The target is a DUF1643 domain-containing protein from Pirellula sp. SH-Sr6A.

Target sequence: MEKGAHFSPCRVWRYSLWRIWDPSKPAIAFCCLNPSTADELIDDPTIRRCIQFSRNWGFGSFTMLNAYAFRSTDPRGLKTIDNPVGEENDAVLGSVAARVQEIIVGWGVHCDPERAKAVLKILGKVHCLGVNENGSPKHPLYIRGDVERQVYGYPTV

Starting minibinder: QELSKEERLELIIKAFKDAGFKFKDDNEEEDFDFFIQLYDFYYKEFFEVFGISEEELDKNQYEILKKLFKIMKKLLKEANKNEGDEDEEQ

Predicted starting complex, target first:
Amino acid sequence: MEKGAHFSPCRVWRYSLWRIWDPSKPAIAFCCLNPSTADELIDDPTIRRCIQFSRNWGFGSFTMLNAYAFRSTDPRGLKTIDNPVGEENDAVLGSVAARVQEIIVGWGVHCDPERAKAVLKILGKVHCLGVNENGSPKHPLYIRGDVERQVYGYPTV
Amino acid sequence: QELSKEERLELIIKAFKDAGFKFKDDNEEEDFDFFIQLYDFYYKEFFEVFGISEEELDKNQYEILKKLFKIMKKLLKEANKNEGDEDEEQ
Repeated sequence: MEKGAHFSPCRVWRYSLWRIWDPSKPAIAFCCLNPSTADELIDDPTIRRCIQFSRNWGFGSFTMLNAYAFRSTDPRGLKTIDNPVGEENDAVLGSVAARVQEIIVGWGVHCDPERAKAVLKILGKVHCLGVNENGSPKHPLYIRGDVERQVYGYPTV
Repeated sequence: QELSKEERLELIIKAFKDAGFKFKDDNEEEDFDFFIQLYDFYYKEFFEVFGISEEELDKNQYEILKKLFKIMKKLLKEANKNEGDEDEEQ
């Protein structure tokens, strides 16, 4: 399995992370809220779960993206820094979206609505594994059993 | 590097408190998403304290996470009562 990640030089922002096990098969991406502990070498539970979904659906590679590239353990902490998105994040979102067959969104209830709208414009057509009461897409770890992917659109206003 | 299960549990509780995690009780989805963030950061301690194998997690991840969430909710409420900062009259 080929593993990698794209960090800012200071490593405070992680723009993407990838795992490749069969390059002859289609690629998929997930987009969550912001990075946790996974890096070029280490998988956290979220990354492990996304790899499992990707394999089960017949994909050969997986890329993790985020609405905010800033690594934080507190989703409210994203409001306390000047640039939680990160300088390169929107460019990386667009680049990966152009290369993958499918994108699963799952940033949960803590993503700012205006940021969620901006991300969806960049990503284009996306799917999710479920929808919270407030209309946000459920995080992959919050998914019960075998769930089918469904087309996702942020609530229209 | 030979922390007991009790010492590892106290590290988890402290980490949640230091992050400002407070259960709102009226928005479980918000609380659960916050819990997931901290869980992804401290998963090794959770596995050690609660005896969770990778095989169990891969088979039953949602049910395991829901159980851990309920346990942590109880433990954090008890920890706050013992400190007296959440023990106010209504």

All structures and outcomes here are computed, and none has been confirmed by experiment.

The mutant with phenylalanine 21 to tyrosine and glutamate 29 to glycine is predicted to bind less avidly than the running best, the starting design. Glu29 touches target Asn132 and hydrogen-bonds to the Glu133 backbone, whereas glycine only grazes Val109. Position 21 stays peripheral, but binder Gly20 loses its bond to target Arg76. These lost bonds may outweigh any relief from removing a negative charge near Glu133.

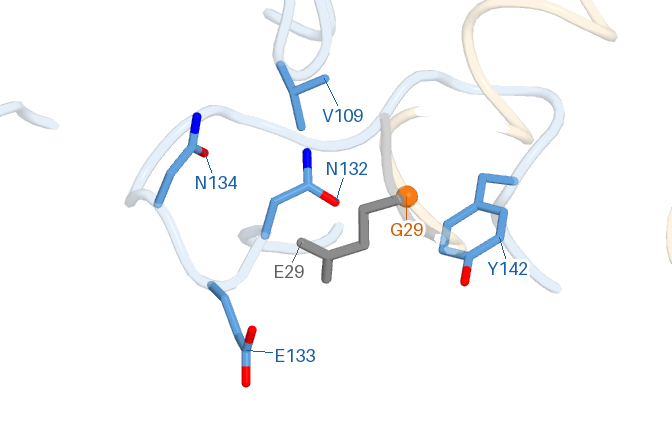
Glutamate 29 to glycine near target Val109, Asn132 and Glu133, with the old side chain gray, the new orange and target residues blue. These views use one predicted model apiece and draw its polar contacts as dashes; a bond that most other predictions lack is treated as absent in the text.

With glutamate 30 to leucine and tyrosine 62 to isoleucine, predicted affinity falls sharply. No reliable bound arrangement emerges. Glu30 rests against target Val109 and His110, and Tyr62 spans target Tyr142, Ile143 and Arg144. Isoleucine may be too small to cover that stretch, though either change could be responsible.

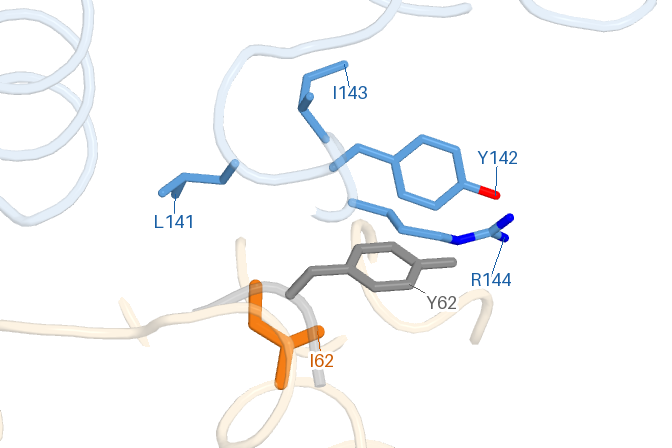
Tyrosine 62 to isoleucine, overlaid on the earlier pose beside target Tyr142, Ile143 and Arg144.

Next, phenylalanine 34 to leucine and aspartate 40 to alanine. Predicted verdict: large loss. Phe34 covers target Asp74, Pro75 and Arg76, of which leucine keeps only Pro75. Asp40 hydrogen-bonds to both the side chain and backbone of target Thr46, which alanine's methyl group cannot do. Binder Glu30 also loses its backbone bond to target His110.

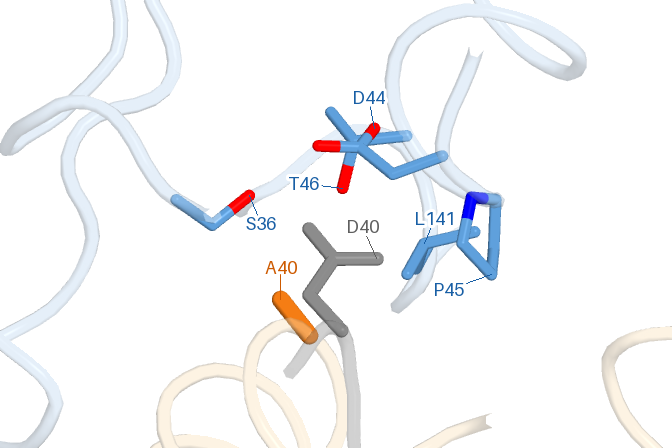
Aspartate 40 to alanine, with target Ser36, Asp44 and Thr46.

Note on glutamine 37 to histidine and aspartate 58 to glutamine: the pair weakens predicted affinity. His37 keeps target Pro75 and reaches Leu33, but gives up glutamine's hydrogen bond to Asn34. Neutral Gln58 cannot replace aspartate's salt bridge with target Arg48 and merely brushes Gln52. Binder Asp33 also loses its bond to target Val109, so several losses may contribute.

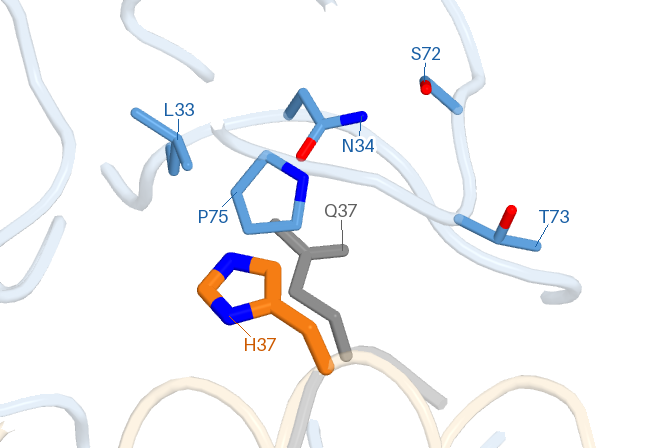
Glutamine 37 to histidine, with target Leu33, Asn34 and Pro75.

The mutant with glutamine 37 to methionine and tyrosine 43 to phenylalanine is predicted to bind more avidly than the running best. Met37 forgoes the bond to target Asn34 but nestles against Leu33, Thr73, Asp74 and Pro75. Phe43 stays on target Asp44 and Pro45, without the hydroxyl that bonded to the Asp43 backbone. The broader fit of flexible, nonpolar methionine may explain the gain, although neither change is tested alone. Both carry forward.

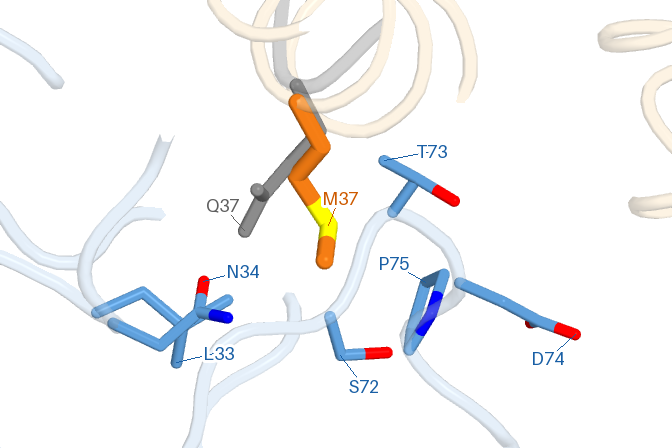
Glutamine 37 to methionine, with target Leu33, Asn34, Thr73, Asp74 and Pro75.

With phenylalanine 32 to leucine and tyrosine 39 to arginine, expected affinity drops steeply. The model cannot place this mutant with confidence. Phe32 lies against target Tyr142, and Tyr39 against target Pro45 and Leu141. Arginine would bring a charge to that nonpolar patch, a plausible mismatch, though the leucine may also matter.

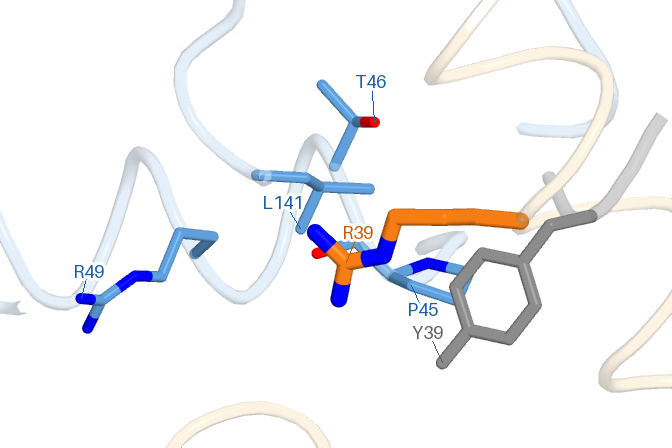
Tyrosine 39 to arginine, overlaid on the earlier pose near target Pro45, Arg49 and Leu141.

Next, phenylalanine 32 to methionine and phenylalanine 41 to glutamate. Predicted verdict: gain. Met32 keeps the contact with target Tyr142. Glu41, like the phenylalanine before it, touches target Thr73 and bonds through its own backbone to Ser36. The unchanged contacts do not explain the improvement, but they suggest that neither position needs a ring. This mutant becomes the running best.

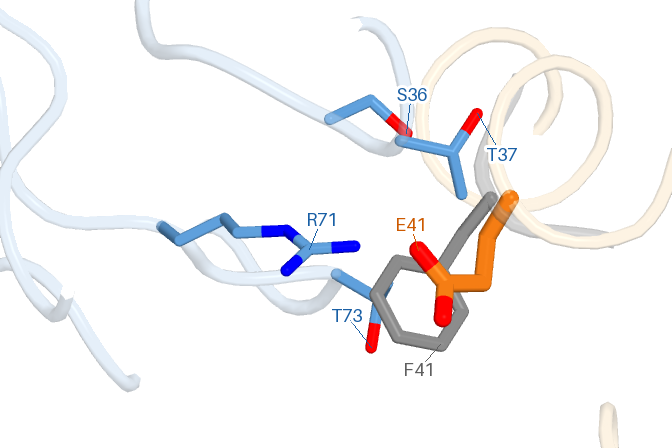
Phenylalanine 41 to glutamate, with target Ser36, Thr37, Arg71 and Thr73.

Note on lysine 24 to asparagine and glutamate 54 to tyrosine: the pair greatly weakens predicted affinity. No dependable complex is modelled. Lys24 sits in a binder loop without lasting target contact, while Glu54, in the third helix, forms a salt bridge with target Arg48. Losing that charge pair is the likelier cause, though an effect on the loop remains possible.

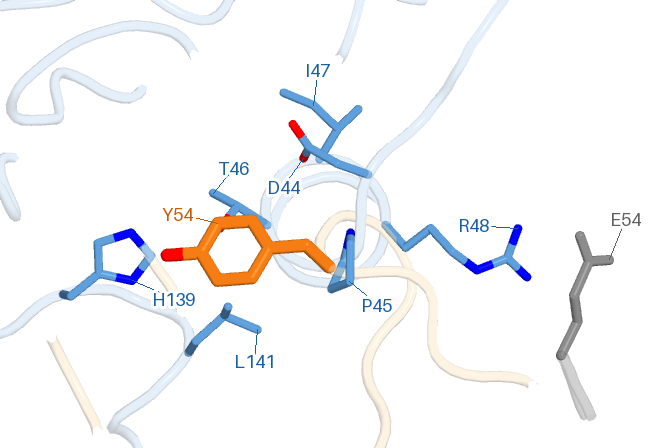
Glutamate 54 to tyrosine, overlaid on the earlier pose near target Pro45 and Arg48.

The mutant with phenylalanine 34 to serine and aspartate 40 to asparagine is expected to bind far less avidly than the running best. Ser34 loses the ring's hold on target Asp74 and Pro75. Asn40 abandons target Thr37 and Thr46 and bonds instead to the Tyr142 backbone, suggesting a shifted binder. Although Asp40 lies near the like charge of target Asp44, its neutral counterpart does not preserve the local bonds in this mutant.

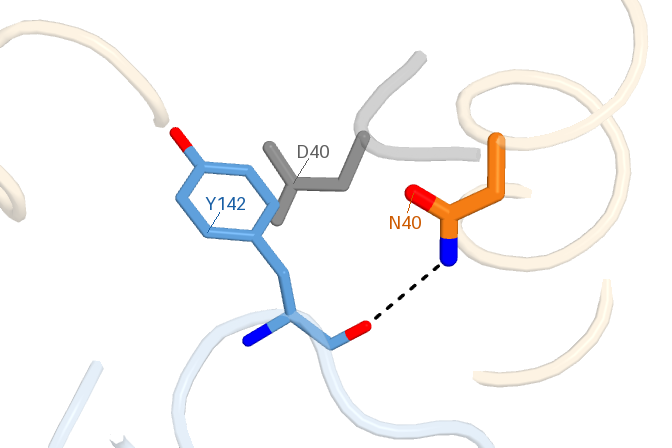
Aspartate 40 to asparagine beside target Tyr142, with the old binder overlaid on the new pose.

With phenylalanine 34 to serine and tyrosine 39 to phenylalanine, predicted affinity falls. Ser34 now hydrogen-bonds to target His110, away from Asp74 and Pro75. Phe39 keeps target Pro45 but loses Leu141. The decline is milder than when the same serine accompanies Asn40, which hints that Asp40 matters in its own right.

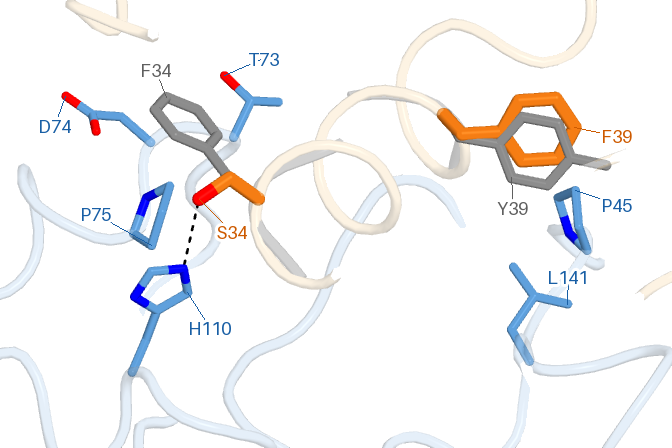
Phenylalanine 34 to serine and tyrosine 39 to phenylalanine, with target Pro45, Asp74, Pro75, His110 and Leu141.

Next, methionine 37 to leucine and aspartate 40 to tyrosine. Predicted verdict: large loss. The binder finds no convincing placement. A bulky ring probably cannot reproduce Asp40's close bonding to target Thr46, and branched leucine may fit the surface from target Thr73 to Pro75 less well than methionine. Their effects cannot be separated.

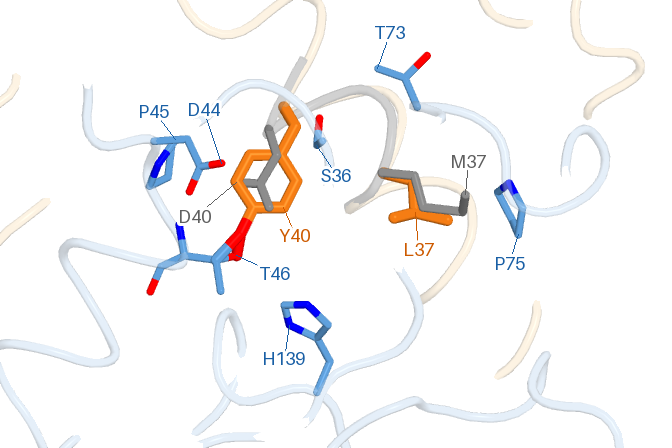
Methionine 37 to leucine and aspartate 40 to tyrosine, with target Ser36, Thr46, Thr73 and Pro75.

Note on isoleucine 36 to leucine and leucine 57 to alanine: the pair leaves predicted affinity about as it is. Leu36 retains target His139 and Leu141 and adds Tyr142, so this site seems to accept either aliphatic shape. Leu57 only skims target Arg48, leaving little for alanine to lose. Contacts gained and lost elsewhere may cancel out. Neither change is kept.

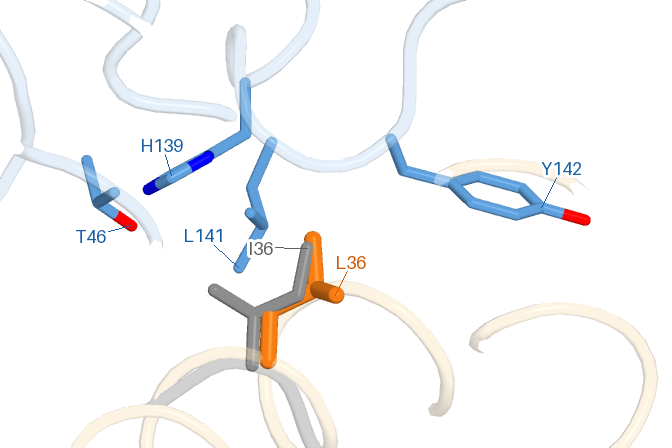
Isoleucine 36 to leucine, with target His139, Leu141 and Tyr142.

The mutant with aspartate 33 to phenylalanine and tyrosine 39 to histidine is predicted to bind much less avidly than the running best. Its position on the target is unresolved. Phenylalanine's side chain cannot make Asp33's hydrogen bond to the backbone of target Val109. Histidine, smaller and more polar than tyrosine, may also cover target Pro45 and Leu141 poorly.

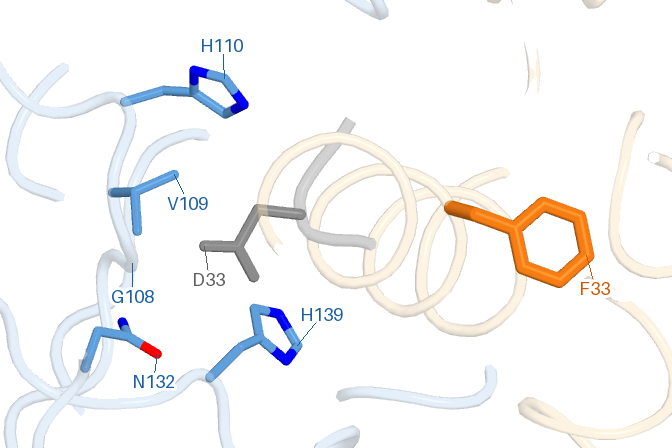
Aspartate 33 to phenylalanine, overlaid on the earlier pose near target Gly108, Val109 and His110.

With aspartate 33 to alanine and glutamine 61 to lysine, computed affinity falls a long way. The model again gives no trustworthy complex. Alanine removes the group that bonds to target Val109, while lysine puts a positive charge where Gln61 touches target Arg49. A lost bond, charge repulsion or both could account for the result.

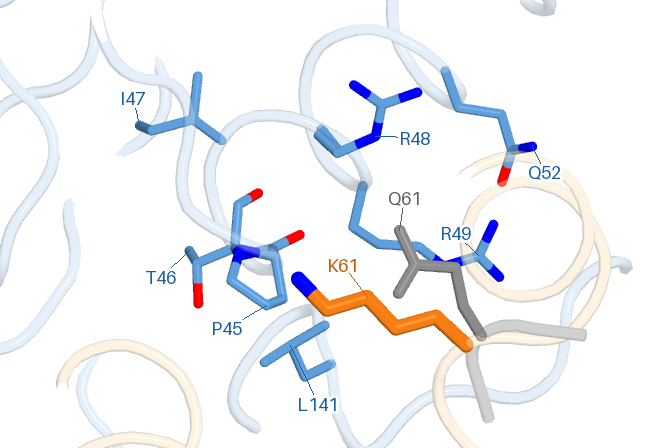
Glutamine 61 to lysine, overlaid on the earlier pose near target Arg48, Arg49 and Gln52.

Next, phenylalanine 34 to glycine and leucine 38 to phenylalanine. Predicted verdict: large loss. Gly34 leaves target Asp74 and Pro75 and scarcely reaches His110, and glycine may also loosen the binder's second helix. Phe38, despite its size, makes less contact with target Thr73 than leucine does. The new ring apparently cannot stand in for the one removed.

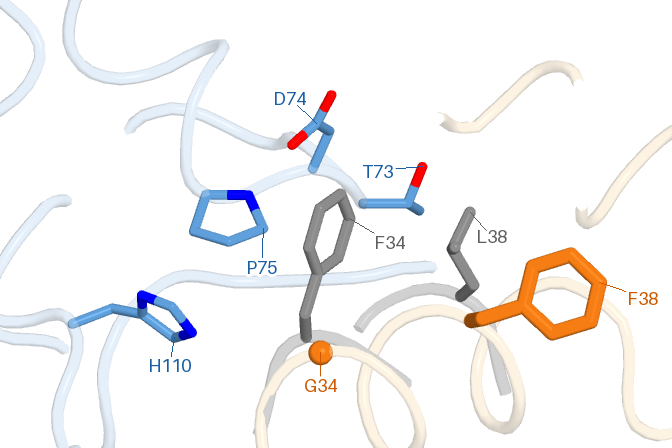
Phenylalanine 34 to glycine and leucine 38 to phenylalanine, with target Thr73, Asp74, Pro75 and His110.

The best design overall carries Met32, Met37, Glu41 and Phe43. It is predicted to bind better than the starting design, with a confidently modelled interface.

Final sequence: QELSKEERLELIIKAFKDAGFKFKDDNEEEDMDFFIMLYDEYFKEFFEVFGISEEELDKNQYEILKKLFKIMKKLLKEANKNEGDEDEEQ

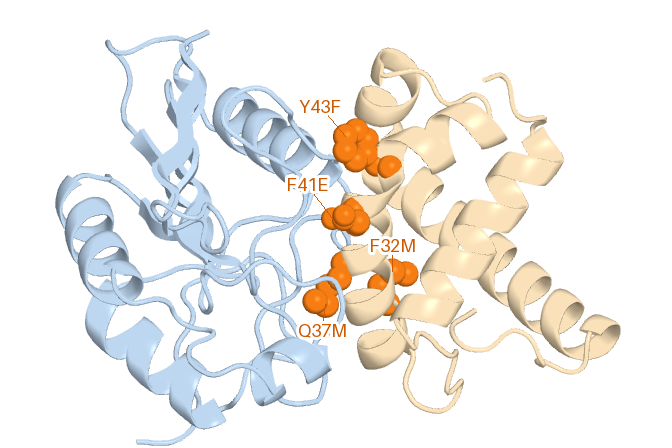
The final complex, with the target pale blue, the binder pale orange and side chains that differ from the start as orange spheres.

The predictions favor a binder whose second helix combines nonpolar coverage with well-placed hydrogen bonds. They favor phenylalanine at 34 and methionine at 37 around target Pro75, leucine at 38 on Thr73, tyrosine at 39 across Pro45 and Leu141, and isoleucine or leucine at 36 beside His139. Binder Met32, Glu41 and Phe43 suit the interface too. Aspartates at 33 and 40 supply bonds to target Val109 and Thr46, while glutamates at 29 and 30 engage target Glu133 and His110. In the third helix, the preference is for acidic residues at 54 and 58 facing target Arg48, neutral glutamine at 61 beside Arg49, and tyrosine at 62 along Tyr142 to Arg144.

Because changes come in pairs, each preference is an inference. On that footing, the predictions argue against shrinking Phe34, replacing Tyr39, Asp33 or Asp40, removing the acids that pair with target Arg48, or placing a positive charge next to target Arg49.